# Fitting a helical minibinder to the strands of Cas2

A binder for this site has to cover hydrophobic side chains on a set of beta strands while accommodating the polar and charged groups beside them. Burying a greasy surface is generally favorable, but a polar group that gives up its water needs a new partner. The target is the CRISPR-associated endoribonuclease Cas2 from Methanobrevibacter, and the binder is a 66-residue protein with three helices.

Target sequence: MLTFVSYDISNNKTRTDLIKLLKHFGMHRIQKSLFSGDLDLSERMDLEGEFESYLSSEHDSIILFPMCENCKESIDITADTEINLPEDREFKII

Starting binder: SRRILRIFAREIREGIRDGIDPEDLRLFLAAAVHYLSQRFGRDPEFRRLIRELRREVRAYARRHAQ

Here is the predicted structure of the unmutated complex.
């Protein structure tokens, strides 16, 4: 499953270590603080379990955005001419 | 908190500025909208932000599609 990880880590060493972790899971950087990769459920759970150890400041954040097949279809449905956000997440969630 | 919305908007706009693959940006937008809508789906500021970002990404993708 295509997965995105966005982070905002203030400590340089911690940030470098997080980057190494993301690369270890087969993810690649698509921009400064955004990584993309194909993770199965087990890999995603393992990766999320590691994140807590990289949050060393109250301003630090790590956010994982899984892209399911319904999410891909949802972006097509939400084109500019029809700005509808999911009000019932079960409608489009796998 | 609204900090996650600022981070999300920043990542999209930086991606446009830095010229990343429009398909990557489109897919990231879709994933983030789906995820954030669970918490912010009825928040007017969120809905306005999504409209703005979708417009920006679409304009960016058109420039690359030429």
């Amino acid at each position: 499953m295509l997965t995105f990880v966005s982070y905002d880590i203030s400590n340089n060493k911690t940030r470098t270590d997080l980057i190494k972790l993301l690369k270890h899971f087969g993810m690649h950087r698509i921009q400064k603080s955004l990584f993309s990769g194909d993770l199965d459920l087990s890999e995603r759970m393992d990766l999320e379990g590691e994140f807590e150890s990289y949050l060393s400041s109250e301003h630090d954040s790590i956010i994982l955005f899984p892209m399911c097949e319904n999410c891909k279809e949802s972006i097509d449905i939400t084109a500019d001419t029809e700005i509808n956000l999911p009000e019932d997440r079960e409608f489009k969630i796998i | 908190s609204r900090r996650i919305l600022r981070i999300f908007a920043r990542e999209i706009r930086e991606g446009i500025r830095d010229g990343i693959d429009p398909e990557d940006l489109r897919l990231f937008l879709a994933a983030a909208v789906h995820y954030l809508s669970q918490r912010f789906g009825r928040d007017p500021e969120f809905r306005r932000l999504i409209r703005e970002l979708r417009r920006e990404v679409r304009a960016y993708a058109r420039r690359h599609a030429q």

All structures here are modeled, and every effect on binding is an estimate that no experiment has checked. Each trial makes one or more swaps in the parent, meaning the best design so far, and is judged against it.

Trial 1. E14H replaces a helix 1 glutamate that only grazes target Q31. Predicted binding is essentially unchanged, and the starting design remains the parent. Histidine makes the same marginal contact, which suggests that neither side chain contributes much there.

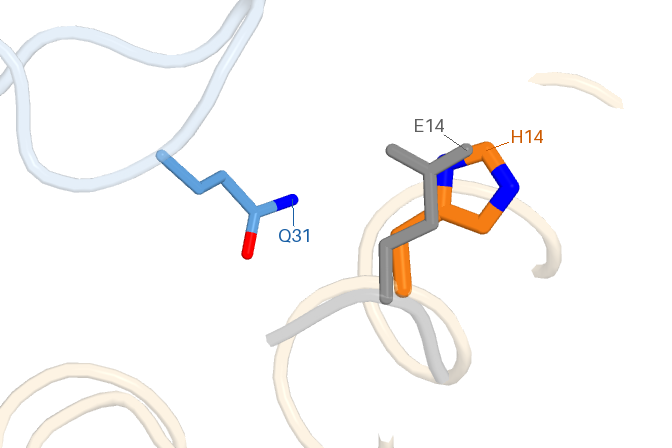
E14H beside target Q31, with the old side chain in gray, the new one in orange and the target residue in blue. Throughout, dashed lines are the polar contacts of just the one model drawn; only those that persist from model to model count as bonds in the text.

Trial 2. V33A trims a helix 2 valine that lightly brushes target L85. The variant ranks far higher and becomes the parent. The binder shifts, leaving the alanine just within reach of target I77. Binder E11 now packs against target S6 and binder R54 hydrogen-bonds to the backbone of target I75, while binder R3 loses its salt bridge to target D8. Since alanine touches so little, the benefit probably comes from how the whole binder settles.

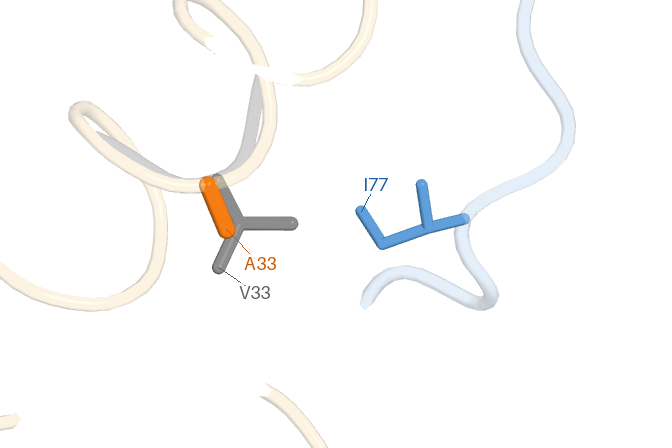
V33A near target I77, with the old binder laid onto the new pose.

Trial 3. E11S shortens a helix 1 glutamate that packs against target S6, hydrogen-bonds to target S6 and Q31, and also bonds to Q31 through its backbone. Predicted binding is greatly reduced, so E11 stays. Serine keeps the S6 hydrogen bond and the backbone bond, but loses the packing and the side-chain bond to Q31. The pose moves, and binder G15 loses its backbone bond to Q31. Glutamate's length seems necessary to span both partners.

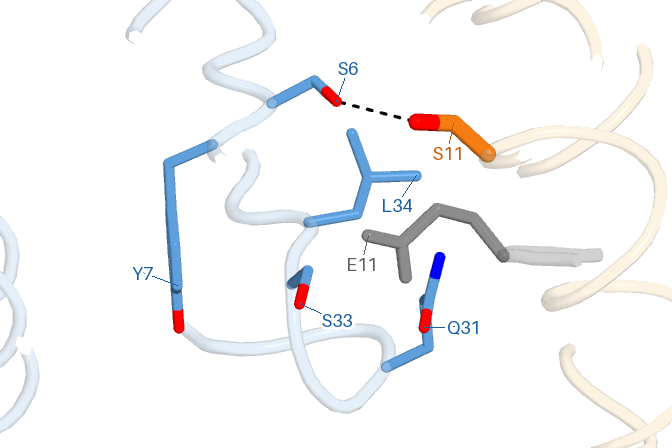
E11S among target S6, Y7, Q31, S33 and L34.

Trial 4. R3F/A32L alters two helices. In helix 1, R3 rests against target H59 and hydrogen-bonds to its backbone; in helix 2, A32 sits against target F65. The pair ranks far lower and is dropped. The variant cannot be placed reliably on the target, so its contacts are unknown. A lost hydrogen bond or crowding at F65 could be responsible.

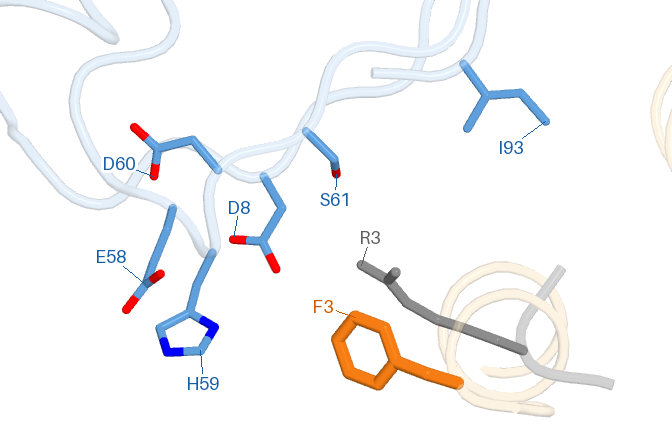
R3F with target D8, E58, H59, S61 and I93.

Trial 5. R3H/D24F replaces the same arginine at target H59, along with a helix 2 aspartate that leans on target I30. This combination is predicted to be very damaging, and the parent stands. Again no dependable pose emerges. Both this pair and the previous one remove R3, which hints that it matters, but neither tests it alone.

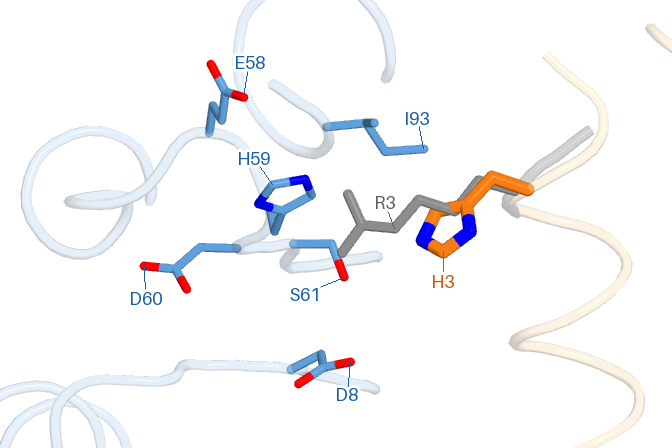
R3H near target D8, E58, H59 and I93, with the variant laid onto the earlier design's pose.

Trial 6. I4Y/Q38W introduces aromatic rings at helix 1 residue I4, which contacts target I63 and I93, and helix 2 residue Q38, which contacts target L85. The design ranks far worse and is set aside. Tyrosine keeps the isoleucine's partners and adds target F91, while tryptophan meets target P86. The binder moves, and its R54 loses the bond to target I75. The added bulk may disturb the fit, though either swap could be the cause.

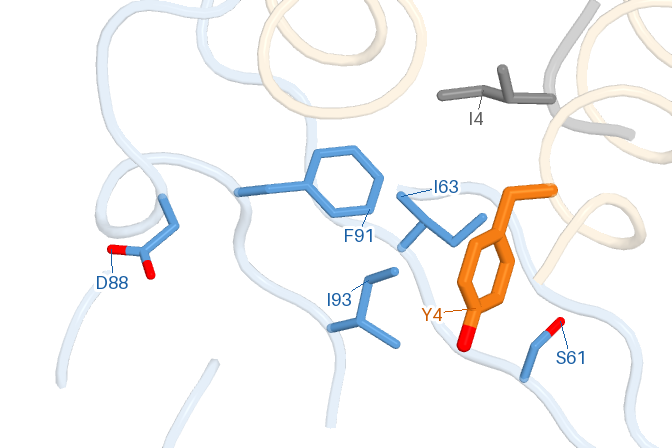
I4Y with target S61, I63, D88, F91 and I93.

Trial 7. R39I puts a branched hydrophobic residue in place of a helix 2 arginine lying against target L85. The variant is predicted to bind far worse, so R39 is retained. Isoleucine finds no lasting contact. As the pose changes, binder E11 and I20 lose their packing against target S6 and Q31 respectively, and binder R54 loses its bond to target I75. Arginine's long chain may supply packing that isoleucine is too short to reproduce.

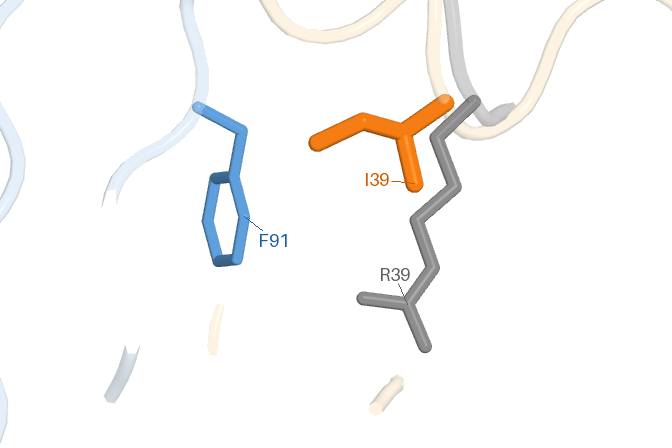
R39I near target F91, with the old binder laid onto the new pose.

Trial 8. L29F enlarges a helix 2 leucine that has no consistent contact with the target. Predicted binding is greatly improved, and the swap joins V33A in the parent. Phenylalanine reaches target I83 in a shifted pose, although binder I20 no longer packs against target Q31 and binder R54 gives up its bond to target I75. The ring plausibly covers hydrophobic surface that leucine could not reach.

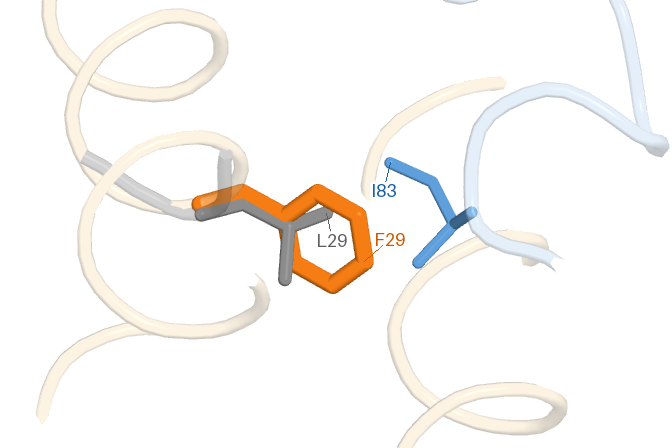
L29F and target I83, with the old binder laid onto the new pose.

Trial 9. R47N shortens a helix 3 arginine that packs against target E87. The swap is predicted to be tolerated without a clear gain, so the parent is kept. The pose shifts and asparagine has no stable partner on the target, suggesting that the arginine's contact is dispensable.

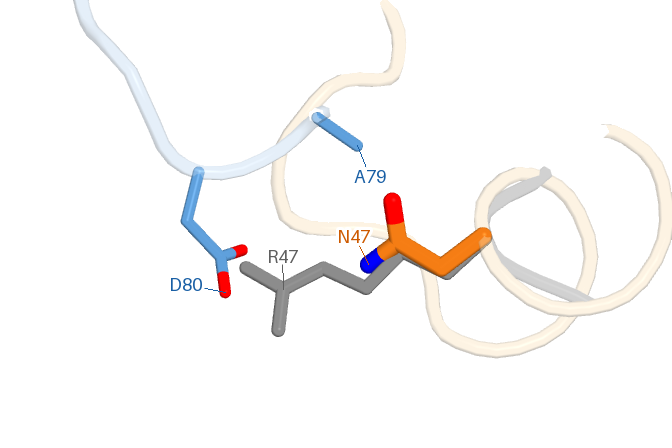
R47N with target A79 and D80, the old binder laid onto the new pose.

Trial 10. I4V/A32F shrinks binder I4, now against target I63 and F65, and enlarges binder A32, also against F65. The result ranks far lower and is discarded. Valine only skims I63, while phenylalanine packs against F65. Binder A31 gains contact with F65 and binder R3 regains its salt bridge to target D8, but binder E11, Y35 and L36 lose their packing against target S6, P66 and F65 respectively. Crowding at position 32 would fit both this trial and trial 4, though neither isolates it.

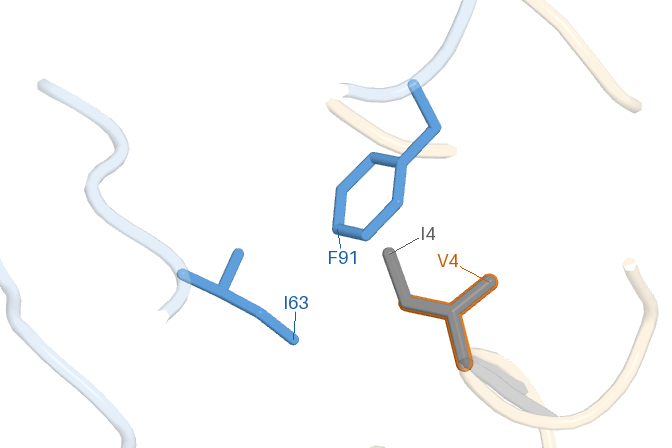
I4V near target I63 and F91, with the old binder laid onto the new pose.

Trial 11. R58M removes the charge from a helix 3 residue that lies against target I77 and hydrogen-bonds to its backbone. The ranking hardly moves, and R58 stays. Methionine makes no persistent contact with the target, so these interactions apparently add little overall.

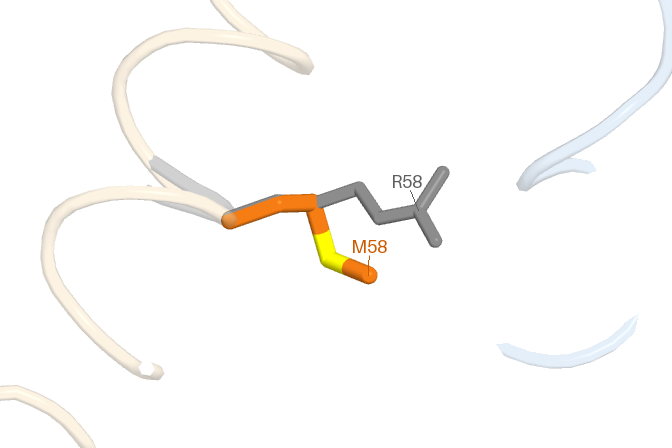
R58M with the old binder laid onto the new pose and no target residue close enough to draw.

Trial 12. Y35W exchanges a helix 2 tyrosine, packed against target F65 and P66, for a larger aromatic. The variant is predicted to bind worse and is not carried forward. Tryptophan keeps both partners and even adds a hydrogen bond to the P66 backbone, so the contacts do not explain the decline. The accompanying shift in pose may mean that the larger ring is awkward to accommodate.

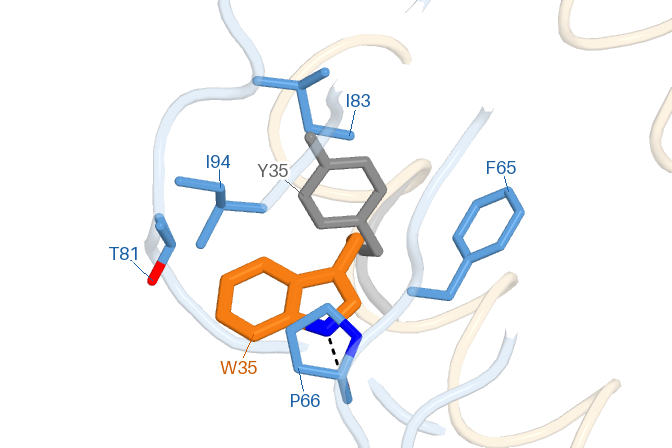
Y35W among target F65, P66, T81, I83 and I94, with the old binder laid onto the new pose.

Trial 13. A61M lengthens a helix 3 alanine that makes no regular contact with the target. It ranks about level with the parent, which stays in place. Methionine does not engage the target either, so this position probably lies outside the working interface.

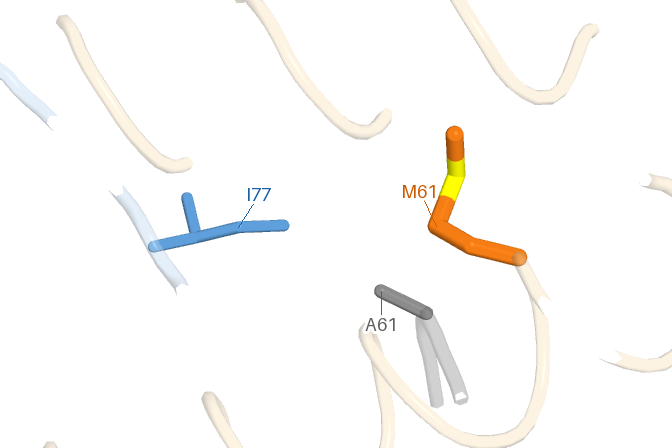
A61M with target I77.

Trial 14. A30E adds a negative charge where helix 2 just brushes target M67. Predicted binding is about the same, and the swap is not adopted. Glutamate also only brushes M67, while the pose shifts and binder I20 regains its packing against target Q31. The position is presumably open enough for the charge to remain in water.

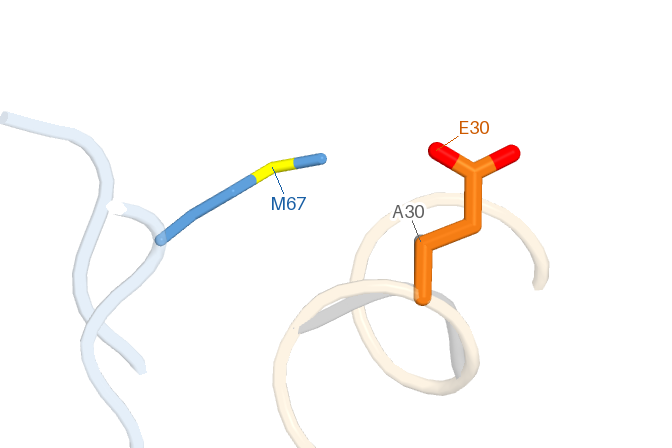
A30E beside target M67, with the old binder laid onto the new pose.

Trial 15. I4P/I20T replaces two binder isoleucines: I4, against target I63 and F65, and loop residue I20, against target I30. Together the swaps are predicted to be advantageous, and both enter the parent. Proline packs against target I93, and threonine hydrogen-bonds to target Q31. Binder R3 gains a bond to the backbone of target E58, binder F40 meets target F91, and binder R58 forms a salt bridge with target D76, while binder G15 loses its backbone bond to Q31. Proline is often accepted in a helix's first turn, and a hydroxyl suits a glutamine partner, but the credit cannot be divided between them.

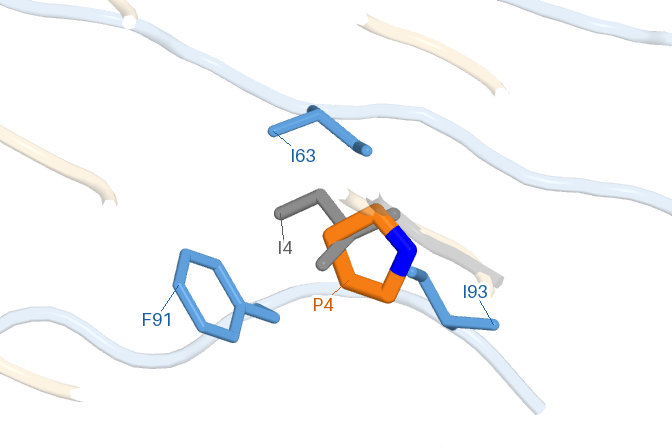
I4P with target I63, F91 and I93, the old binder laid onto the new pose.

Trial 16. E14Q neutralizes the helix 1 glutamate at the fringe of target Q31. The variant ranks neither clearly higher nor lower, leaving the parent as it is. Glutamine makes only glancing contact with target Q31 and K32. Taken with E14H, this suggests that the negative charge is unimportant here.

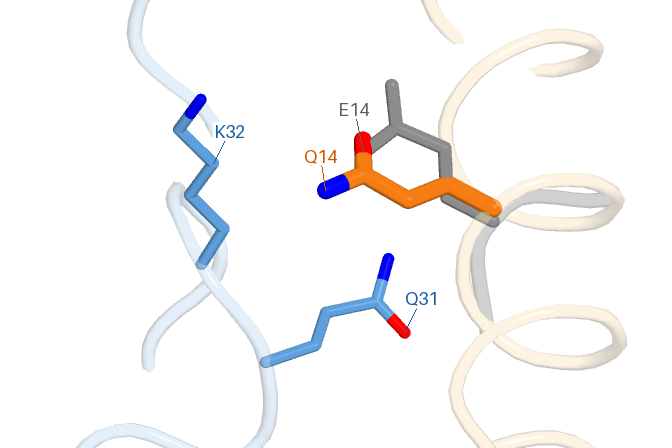
E14Q beside target Q31 and K32.

Trial 17. R10Y replaces a helix 1 arginine that forms a salt bridge with target D8. Predicted binding is roughly unchanged, so R10 remains. Tyrosine holds no steady partner. In the shifted pose binder E11 gains packing against target L34, while binder R26 leaves target I75 and binder R58 loses its bridge to target D76. These salt bridges may be worth little, as is common when water competes for the charges.

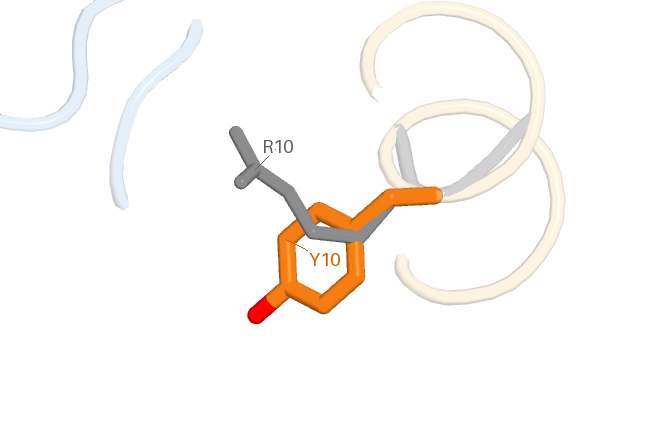
R10Y with the old binder laid onto the new pose and no target residue near enough to show.

Trial 18. A31Y places a large ring where a helix 2 alanine sits against target F4 and M67. The design ranks worse, and A31 is kept. Tyrosine touches target L2, F4, M67 and I75, and binder H34 also reaches I75. However, the binder moves: its R3 loses the bond to target E58, and its R26 and L27 lose contact with target I75 and M67 respectively. The ring seems to gain its contacts at its neighbors' expense.

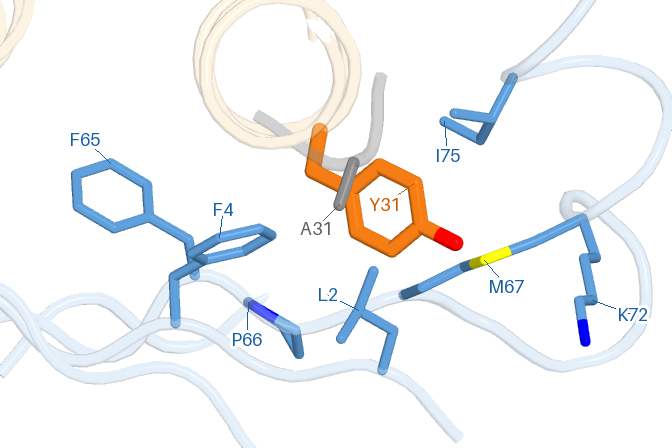
A31Y among target L2, F4, F65, M67 and I75.

The best design overall comes from trial 15. It carries I4P/I20T/L29F/V33A, ranks far higher than the start, and has a confidently predicted interface.

Final binder: SRRPLRIFAREIREGIRDGTDPEDLRLFFAAAAHYLSQRFGRDPEFRRLIRELRREVRAYARRHAQ

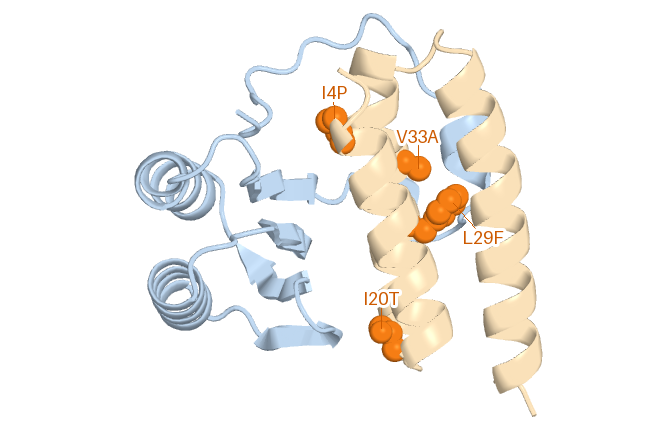
The final complex, with the target in pale blue, the binder in pale orange and side chains that differ from the start as orange spheres.

The predictions favor a binder whose second helix covers the target's hydrophobic strands with a mix of large and small side chains. Binder L27, F28, A31, A32, Y35 and L36 together cover target L2, F4, L34, F65 and M67, while binder R39 and F40 meet target F91. The largest gains come from phenylalanine at binder position 29 and alanine at 33. Neither is among the final model's main contacts, so they may act partly by setting the pose.

At the polar edge, the predictions favor glutamate at binder position 11, long enough to hydrogen-bond to both target S6 and Q31. Binder P4 and T20 are favored as a pair, and binder R3 looks worth keeping by target E58 and H59, though that evidence also comes from paired swaps. Binder positions 10, 14, 30, 47, 58 and 61 are indifferent to the swaps tried.

The changes to avoid, on these predictions, are shortening binder E11 or R39 and enlarging binder A31, Y35 or, less certainly, A32. An extra contact appears useful only when the rest of the binder can still sit well on the target.